The target is FlgB, a rod protein of the bacterial flagellar basal body: MTLFDKTIDTLSKSLDLHLLRQSVISDNIANAETPGFKARKVEFESELQRAVEANESGAMGPDVLSVEPNIVQDPHSEMGQDLNTVDMDREMAAMTKNEVQYSANTQMINKKFFFLKYAIGEGRN

The starting binder is a 125-residue nanobody: QVQLVESGGGSVQAGGSLRLSCAASGNTSGIFLMGWFRQGPGKEREGVASITLGAGSTYYTDSVKGRFTISQDNAKNTIYLQMNSLKPEDTAMYFCAGAWRGRDGGRYEPSKVYWGRGTQVTVSS

Modelled complex:
């Protein structure tokens, strides 16, 4: 397995995880006025980083493509009178942050793709 | 297996336009990134444009920005390259490429890159 293949795997997995996070944030926003709704958040960065480090060192550990995100209730959310924990300002900030991270990852994966053939010697002059 | 088939190449005078198509068939569900590469006479193969399927994030080499546009038709597993304001230096064999991620229900598989046979674009002065 080449380093280039692992980089593509890591970037593609990161895109999947950010899309999941976007979906959960969208669900929170859609339920901002739903009585009893509990806002959730997606956690994955620590687990993804651990898998990347294990794969790069050859150590035993989860492969990047098997990383499972953790979806939990947001501990910083406060409950309103309708027992809803959605904080719209916090959700919009999380959405913006996630969109920026997603955009940076898509730019990186596209750029890495440009050099895919060149890096493995297929782009002969 | 995945097959990529380019079409739309041909001869055109400088300043003209061409539209390339690349249709993917076979096990296409794993394709997450597609793009166009080119190789001119006596030159190395270089990336031209790429797009993340679904999200639509695009990337272009500097020499084609503002003149070329990559796009996708999600329903047909097809990408296009609209080439405007063509110059003699755009003369090359144009190749479609697609990055494919193994779906394995948790099994580890390295990403694969599939290539088309290429379509010739010739721009005369």
């Amino acid at each position: 397995m080449t380093l280039f293949d692992k980089t593509i795997d890591t970037l593609s997995k990161s895109l999947d995880l950010h899309l999941l996070r976007q979906s959960v944030i969208s669900d929170n926003i859609a339920n901002a006025e739903t009585p009893g709704f509990k806002a959730r958040k997606v956690e994955f960065e620590s687990e993804l980083q651990r898998a990347v480090e294990a794969n790069e060192s050859g150590a035993m550990g989860p492969d990047v493509l098997s990383v499972e995100p953790n979806i939990v209730q947001d501990p910083h959310s406060e409950m309103g009178q309708d027992l809803n924990t959605v904080d719209m300002d916090r959700e919009m900030a999380a959405m913006t942050k996630n969109e920026v991270q997603y955009s940076a990852n898509t730019q990186m994966i596209n750029k890495k793709f440009f050099f895919l053939k060149y890096a493995i010697g297929e782009g002969r002059n | 297996q995945v097959q990529l088939v380019e079409s739309g190449g041909g001869s055109v005078q400088a300043g003209g336009s061409l539209r390339l198509s690349c249709a993917a068939s076979g096990n296409t569900s794993g394709i997450f990134l597609m793009g166009w590469f080119r190789q001119g006479p006596g030159k190395e193969r270089e990336g031209v444009a790429s797009i993340t399927l679904g999200a639509g994030s695009t990337y272009y080499t500097d020499s084609v920005k503002g003149r070329f546009t990559i796009s996708q038709d999600n329903a047909k597993n097809t990408i296009y390259l609209q080439m405007n304001s063509l110059k003699p230096e755009d003369t090359a064999m144009y190749f479609c490429a697609g990055a494919w991620r193994g779906r394995d229900g948790g099994r580890y598989e390295p990403s694969k890159v599939y290539w088309g046979r290429g379509t010739q674009v010739t721009v005369s002065s």

The site is largely helical. The nanobody's Phe32, Leu33 and Phe37 cover a hydrophobic patch made of FlgB's Ile8, Ile109, Phe113 and Phe114. Its CDR2 loop hydrogen-bonds to the target's Thr106 and Asn110, while CDR3 reaches the target's Asp9, Ser12 and Asp16. Residues are numbered sequentially along each chain, not by an antibody scheme.

All structures and binding effects here are predicted by computation, not measured at the bench. Each step alters the best design so far, the incumbent, and is judged against it.

What happens with S50L and A55S, both in CDR2?

Result: The pair is disfavored by the calculation. In the incumbent, Ser50 hydrogen-bonds to FlgB's Asn110 and sits against its Phe113 and Phe114, while Ala55 touches the target's Tyr102. Leucine is larger than serine and has no hydroxyl to offer, which may matter, but the variant cannot be placed reliably enough to tell.

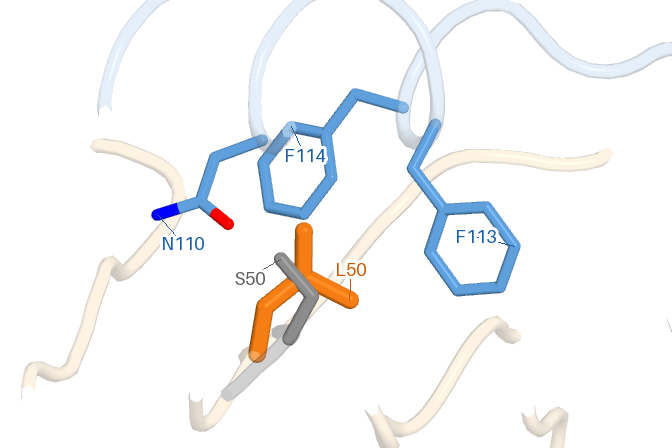
S50L near the target's Asn110, Phe113 and Phe114, with the old side chain in gray, the new one in orange and target residues in blue. Dashes in these pictures mark polar contacts in a single prediction; some don't hold up in repeat predictions, and the text doesn't count them.

How do A55M in CDR2 and Y108H in CDR3 fare?

Result: The calculation sees little difference, and the incumbent stays. Methionine keeps the contact with FlgB's Tyr102 and extends to its Leu19, while neither side chain at binder position 108 engages the target steadily. The binder's Ser57 and Arg101 lose hydrogen bonds, perhaps cancelling the extra packing.

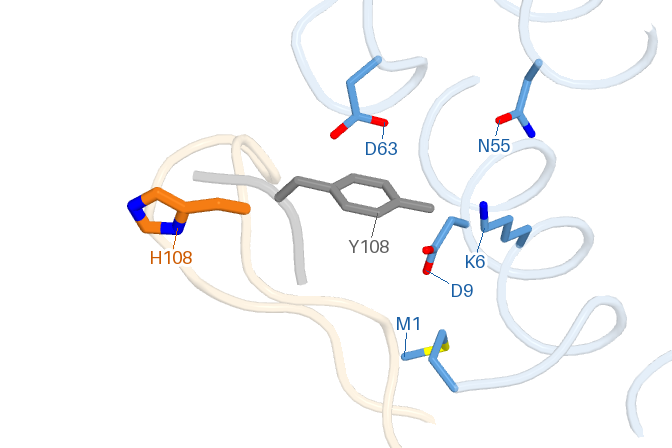
Y108H, with the target's Met1, Lys6, Asp9 and Asp63.

What about F32R in CDR1 with G98V in CDR3?

Result: These changes are expected to hurt badly. The binder's Phe32 rests on FlgB's Ile8, Ser12 and Ile109, and Gly98 just grazes the target's Phe113. No dependable binding geometry emerges for the variant. A charge among isoleucines could be responsible, as could a branched side chain where glycine needs almost no room.

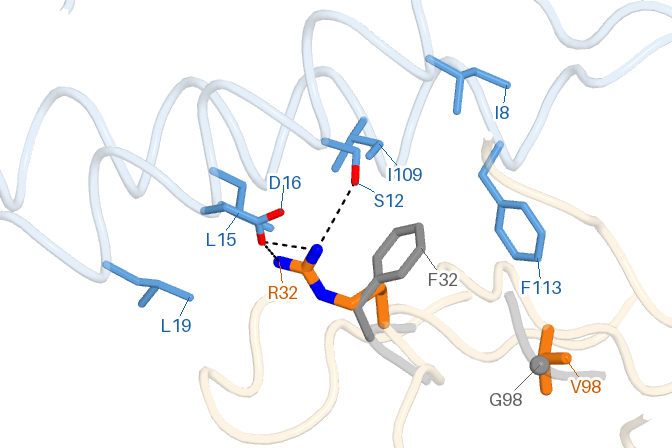
F32R and G98V among the target's Ile8, Ser12, Ile109 and Phe113.

What comes of pairing A55G in CDR2 with R101Y in CDR3?

Result: The calculation strongly disfavors the pair. The binder's Arg101 hydrogen-bonds to FlgB's Ser12 and forms a salt bridge with its Asp16. Tyrosine cannot supply that charge, and glycine removes the methyl group that meets the target's Tyr102. Either loss may explain why the variant has no clear placement.

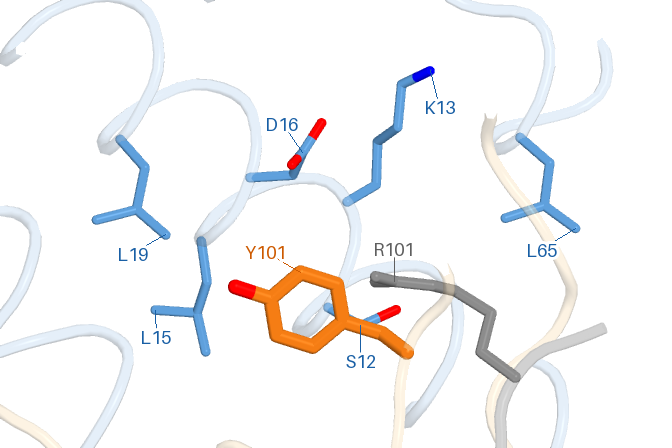
R101Y beside the target's Ser12, Lys13 and Asp16.

How does CDR2 respond to the charged residues of S50D and S57R?

Result: This step is expected to hurt a great deal. The binder's Ser50 and Ser57 hydrogen-bond to the FlgB helix bearing Thr106 and Asn110. The variant's position is uncertain, but aspartate would plausibly bury a charge beside the target's phenylalanines, and arginine may be too long for so close an approach.

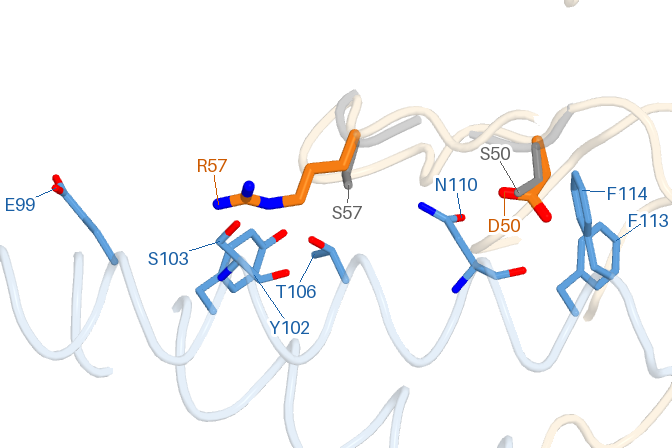
S50D and S57R, with the variant laid onto the earlier design's pose, near the target's Thr106, Asn110, Phe113 and Phe114.

What do D104N and V113L do in CDR3?

Result: They come out about even with the incumbent and are not kept. Binder position 113 trades valine's contact with FlgB's Leu116 for leucine's contacts with its Phe4 and Phe113, apparently one hydrophobic fit for another. Position 104 has no lasting target contact either way.

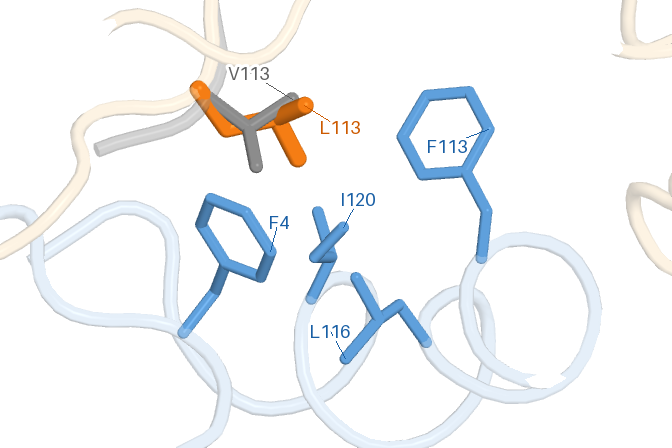
V113L with the target's Phe4, Phe113, Leu116 and Ile120.

And if D104N comes with G106Y, also in CDR3?

Result: This pair is favored by the calculation and becomes the incumbent. Where glycine has no stable contact, the new Tyr106 lies against FlgB's Leu17, Glu68 and Pro69, with a backbone hydrogen bond to its Lys13. Nearby, the binder's Arg103 gains a salt bridge to the target's Asp16, and Arg107 and Tyr108 gain hydrogen bonds to the target's Ser66 and Leu65, although Arg101 loses one to the backbone of FlgB's Ser12.

The ring plausibly anchors CDR3 across a wider surface. Asn104 still does not engage the target, but an indirect contribution cannot be excluded.

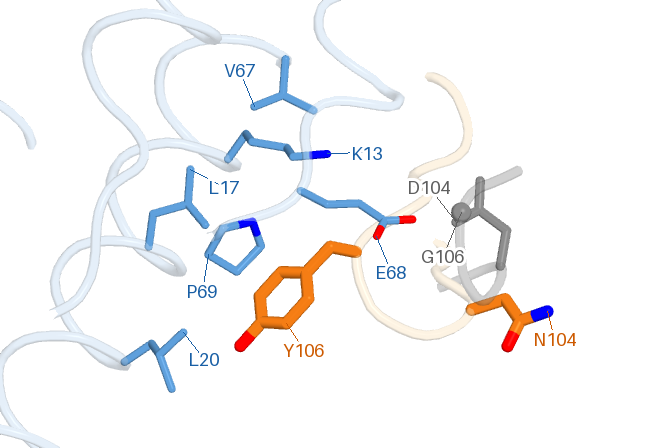
G106Y and D104N, with the old binder laid onto the new pose, near the target's Lys13, Leu17, Glu68 and Pro69.

Where do T52N in CDR2 and R101F in CDR3 lead?

Result: They are heavily disfavored by the calculation. The binder's Thr52 leans on FlgB's Thr106, and Arg101 pairs with the target's Asp16. The variant yields no trustworthy complex, echoing the earlier aromatic replacement of Arg101. That suggests the charge matters, though each case includes another change.

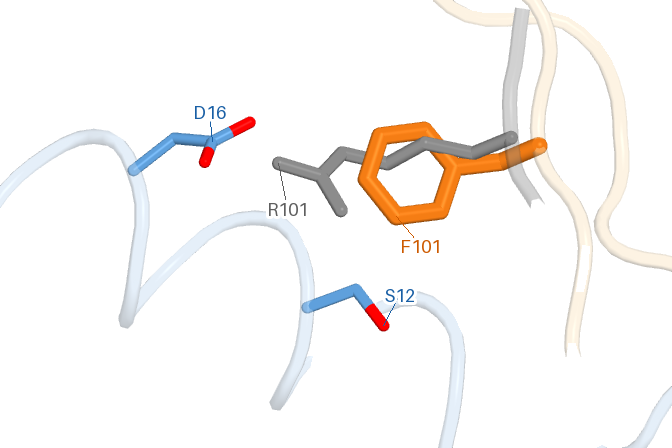
R101F next to the target's Ser12 and Asp16.

What is the effect of enlarging two CDR3 alanines with A97L and A99W?

Result: The combination is expected to hurt. Both alanines only brush FlgB's Phe113. Leucine now presses against it, and tryptophan spreads over the target's Phe4, Ile8, Ile109, Phe113 and Leu116. However, the binder's Phe32 loses its hold on that Ile8, so the added bulk may disturb packing that already works.

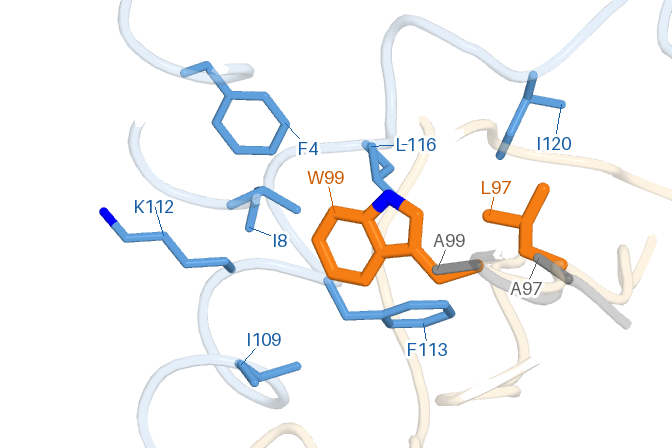
A99W and A97L among the target's Phe4, Ile8, Ile109, Phe113 and Leu116.

How do L53T in CDR2 and E109R in CDR3 compare with the incumbent?

Result: Together they are expected to help, and both are carried forward. Direct contacts do not explain why: binder position 53 has no steady partner, and position 109 only skims FlgB's Leu65, before and after. The binder's Tyr106 does gain packing against the target's Asp16 and Leu20, so the effect may be indirect.

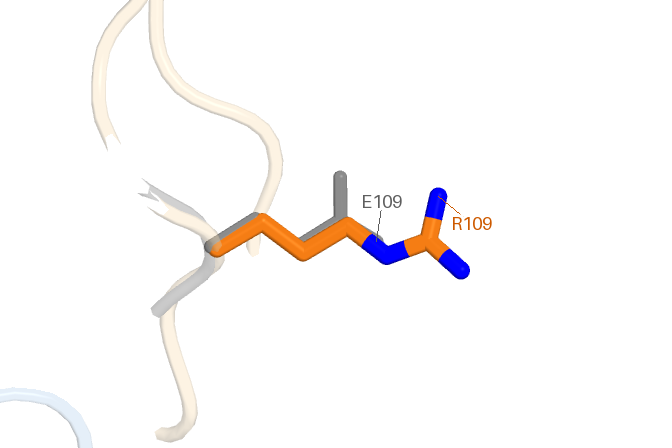
E109R, with no target residue close enough to be drawn.

What follows from T52I and Y59F in CDR2?

Result: The prediction is essentially unchanged, so the incumbent stands. Isoleucine touches FlgB's Thr106 just as threonine does. Without its hydroxyl, the ring at binder position 59 shifts from the target's Lys111 and Phe114 to its Thr106 and Gln107, staying on Asn110. Gains and losses elsewhere, including a lost hydrogen bond from the binder's Ser57, seem to balance.

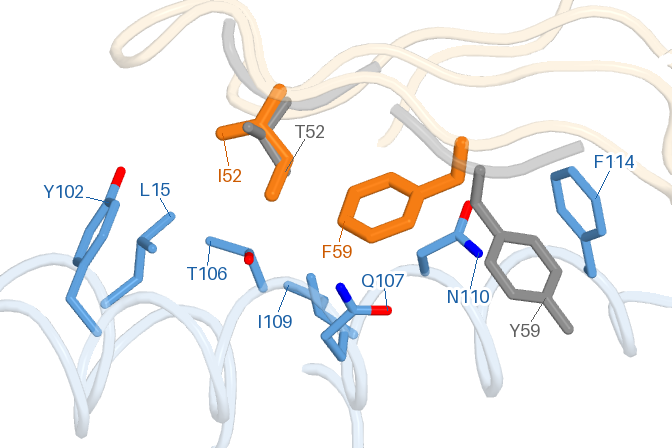
Y59F and T52I near the target's Thr106, Gln107, Asn110 and Phe114.

What if valine goes into both CDR1 and CDR3, as L33V and Y106V?

Result: The calculation disfavors this version. Val33 keeps leucine's contacts with FlgB's Ile109 and Phe113 but misses its Asn110. Val106 holds none of the tyrosine's contacts, and the binder also loses Arg103's salt bridge and Tyr108's backbone hydrogen bond. This fits the idea that the ring steadies its neighbors.

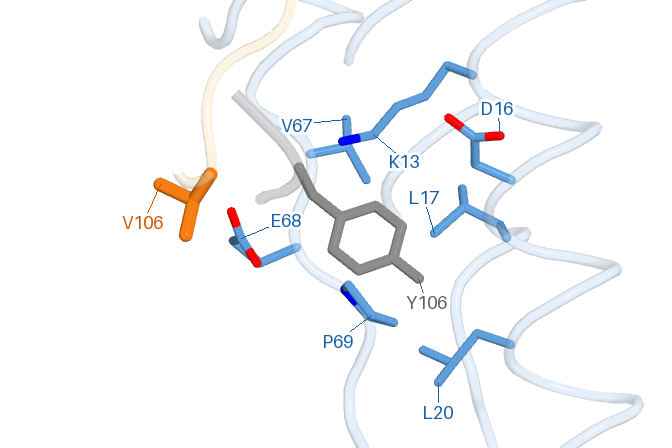
Y106V with the target's Lys13, Asp16, Leu17, Leu20 and Pro69.

What does V113Y in CDR3 do on its own?

Result: It is favored by the calculation and joins the incumbent. Valine by now scarcely reaches FlgB's Leu116, whereas tyrosine packs against its Phe4, Ile8 and Leu116. The binder's Ser50 and Ile51 also gain hydrogen bonds to the target's Asn110, though some packing is lost elsewhere. Since leucine here made little difference in an earlier pair, the ring's reach and flat face may matter more than hydrophobicity alone.

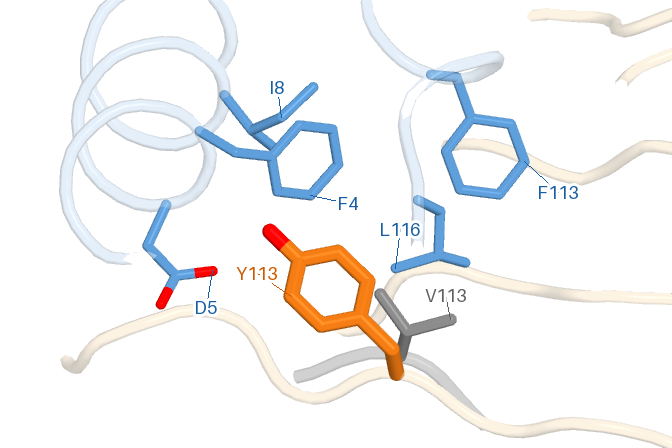
V113Y beside the target's Phe4, Ile8, Phe113 and Leu116.

How does CDR3 take A99L together with Y106G?

Result: These changes are expected to hurt severely. Leu99 adds packing on FlgB's Ile8 and Phe113, but glycine gives up the tyrosine's contacts with the target's Lys13, Asp16, Leu17, Leu20 and Pro69. As with tryptophan at position 99, the binder's Phe32 parts from FlgB's Ile8, so both changes may contribute.

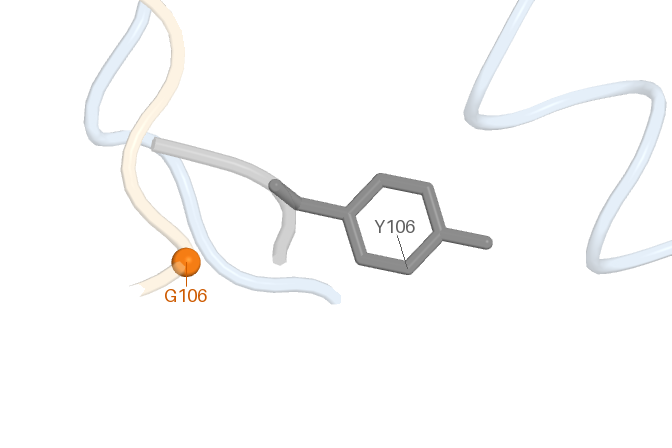
Y106G, with the old binder laid onto the new pose and no target residue near enough to be drawn.

What about S50W in CDR2 alongside Y106D in CDR3?

Result: The pair is strongly disfavored by the calculation. Tryptophan replaces a small serine bonded to FlgB's Asn110, while aspartate would bring a negative charge toward the target's Asp16 and nearby leucines. Crowding and repulsion are both plausible, but the modelled complex is too uncertain to show either.

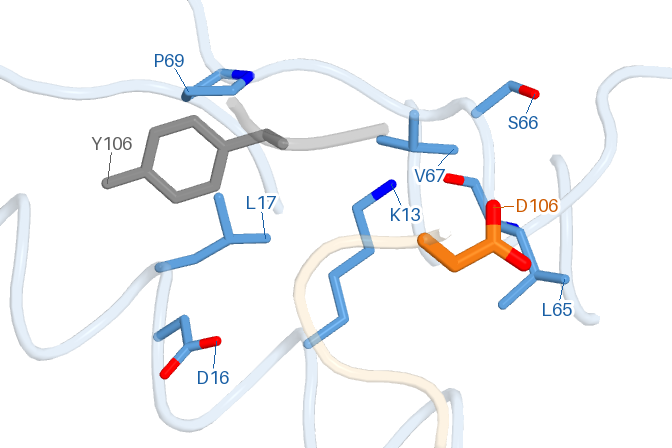
Y106D, with the variant laid onto the earlier design's pose, near the target's Lys13, Asp16, Leu17 and Pro69.

How do S50Y in CDR2 and Y108F in CDR3 turn out?

Result: They are expected to hurt greatly. The binder's Tyr108 now lies against FlgB's Lys13, Asp16 and Leu65 and hydrogen-bonds to that aspartate, which a phenylalanine side chain cannot do. Binder position 50 again receives something much larger than serine. The variant finds no convincing orientation, and the two effects cannot be separated.

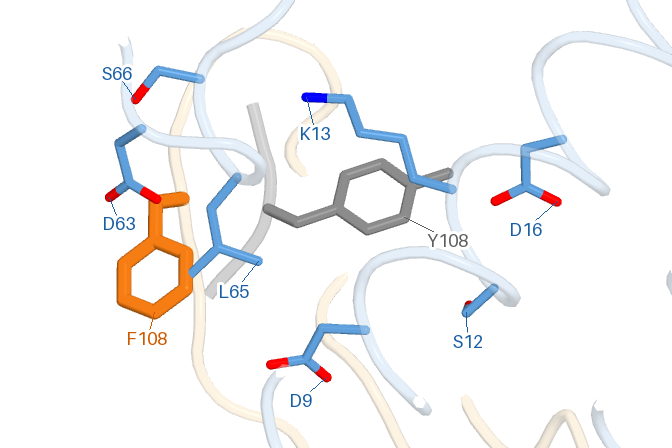
Y108F, with the variant laid onto the earlier design's pose, near the target's Lys13, Asp16 and Leu65.

What happens with R103P alone in CDR3?

Result: The calculation disfavors it by a wide margin. Arginine's salt bridge to FlgB's Asp16 disappears, and proline makes no steady contact in its place. The binder's Tyr106 also slips off the target's Leu20 and Pro69, suggesting that proline's rigid backbone reshapes the loop as well as removing a charge.

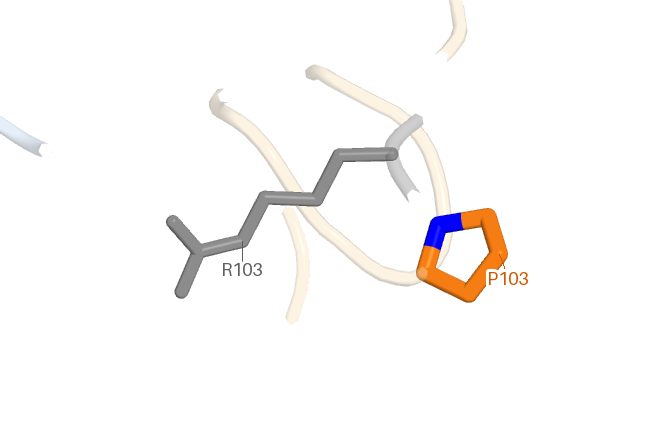
R103P, with the old binder laid onto the new pose and no target residue within drawing range.

The best design overall carries L53T, D104N, G106Y, E109R and V113Y. The calculation strongly favors it over the start, with moderate confidence in its predicted interface.

Its sequence is: QVQLVESGGGSVQAGGSLRLSCAASGNTSGIFLMGWFRQGPGKEREGVASITTGAGSTYYTDSVKGRFTISQDNAKNTIYLQMNSLKPEDTAMYFCAGAWRGRNGYRYRPSKYYWGRGTQVTVSS

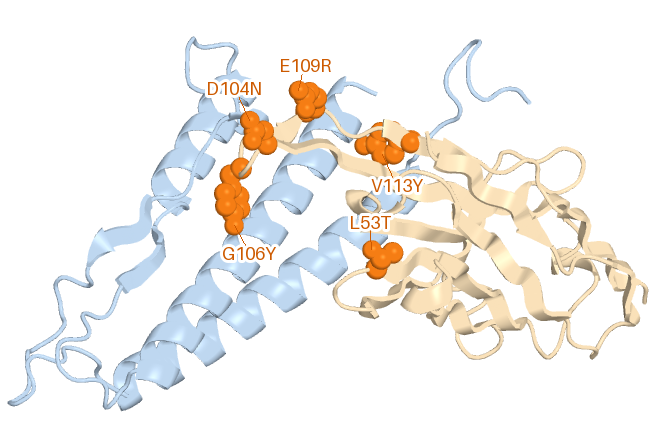
The whole final complex, with FlgB in pale blue, the nanobody in pale orange and the side chains that differ from the start as orange spheres.

For a binder to FlgB, the predictions favor hydrophobic cover over the target's Phe4, Ile8, Ile109, Phe113, Phe114 and Leu116, supplied here by the binder's Phe32, Leu33, Phe37 and Tyr113. They also favor a large ring at binder position 106, spanning the target's Leu17, Leu20 and Pro69. FlgB's Asp16 is best met by positive charges and hydrogen-bond donors, here Arg101, Arg103 and Tyr108, while its Thr106 and Asn110 suit small polar partners such as the binder's Ser50 and Ser57.

The same predictions argue against proline at binder position 103. Less certainly, because the changes come in pairs, they argue against bulk or charge at 50, arginine at 32 or 57, larger side chains at 97 through 99, and giving up Arg101, Tyr106 or the hydroxyl of Tyr108. Added bulk is favored where it reaches new target surface while leaving the main existing contacts in place.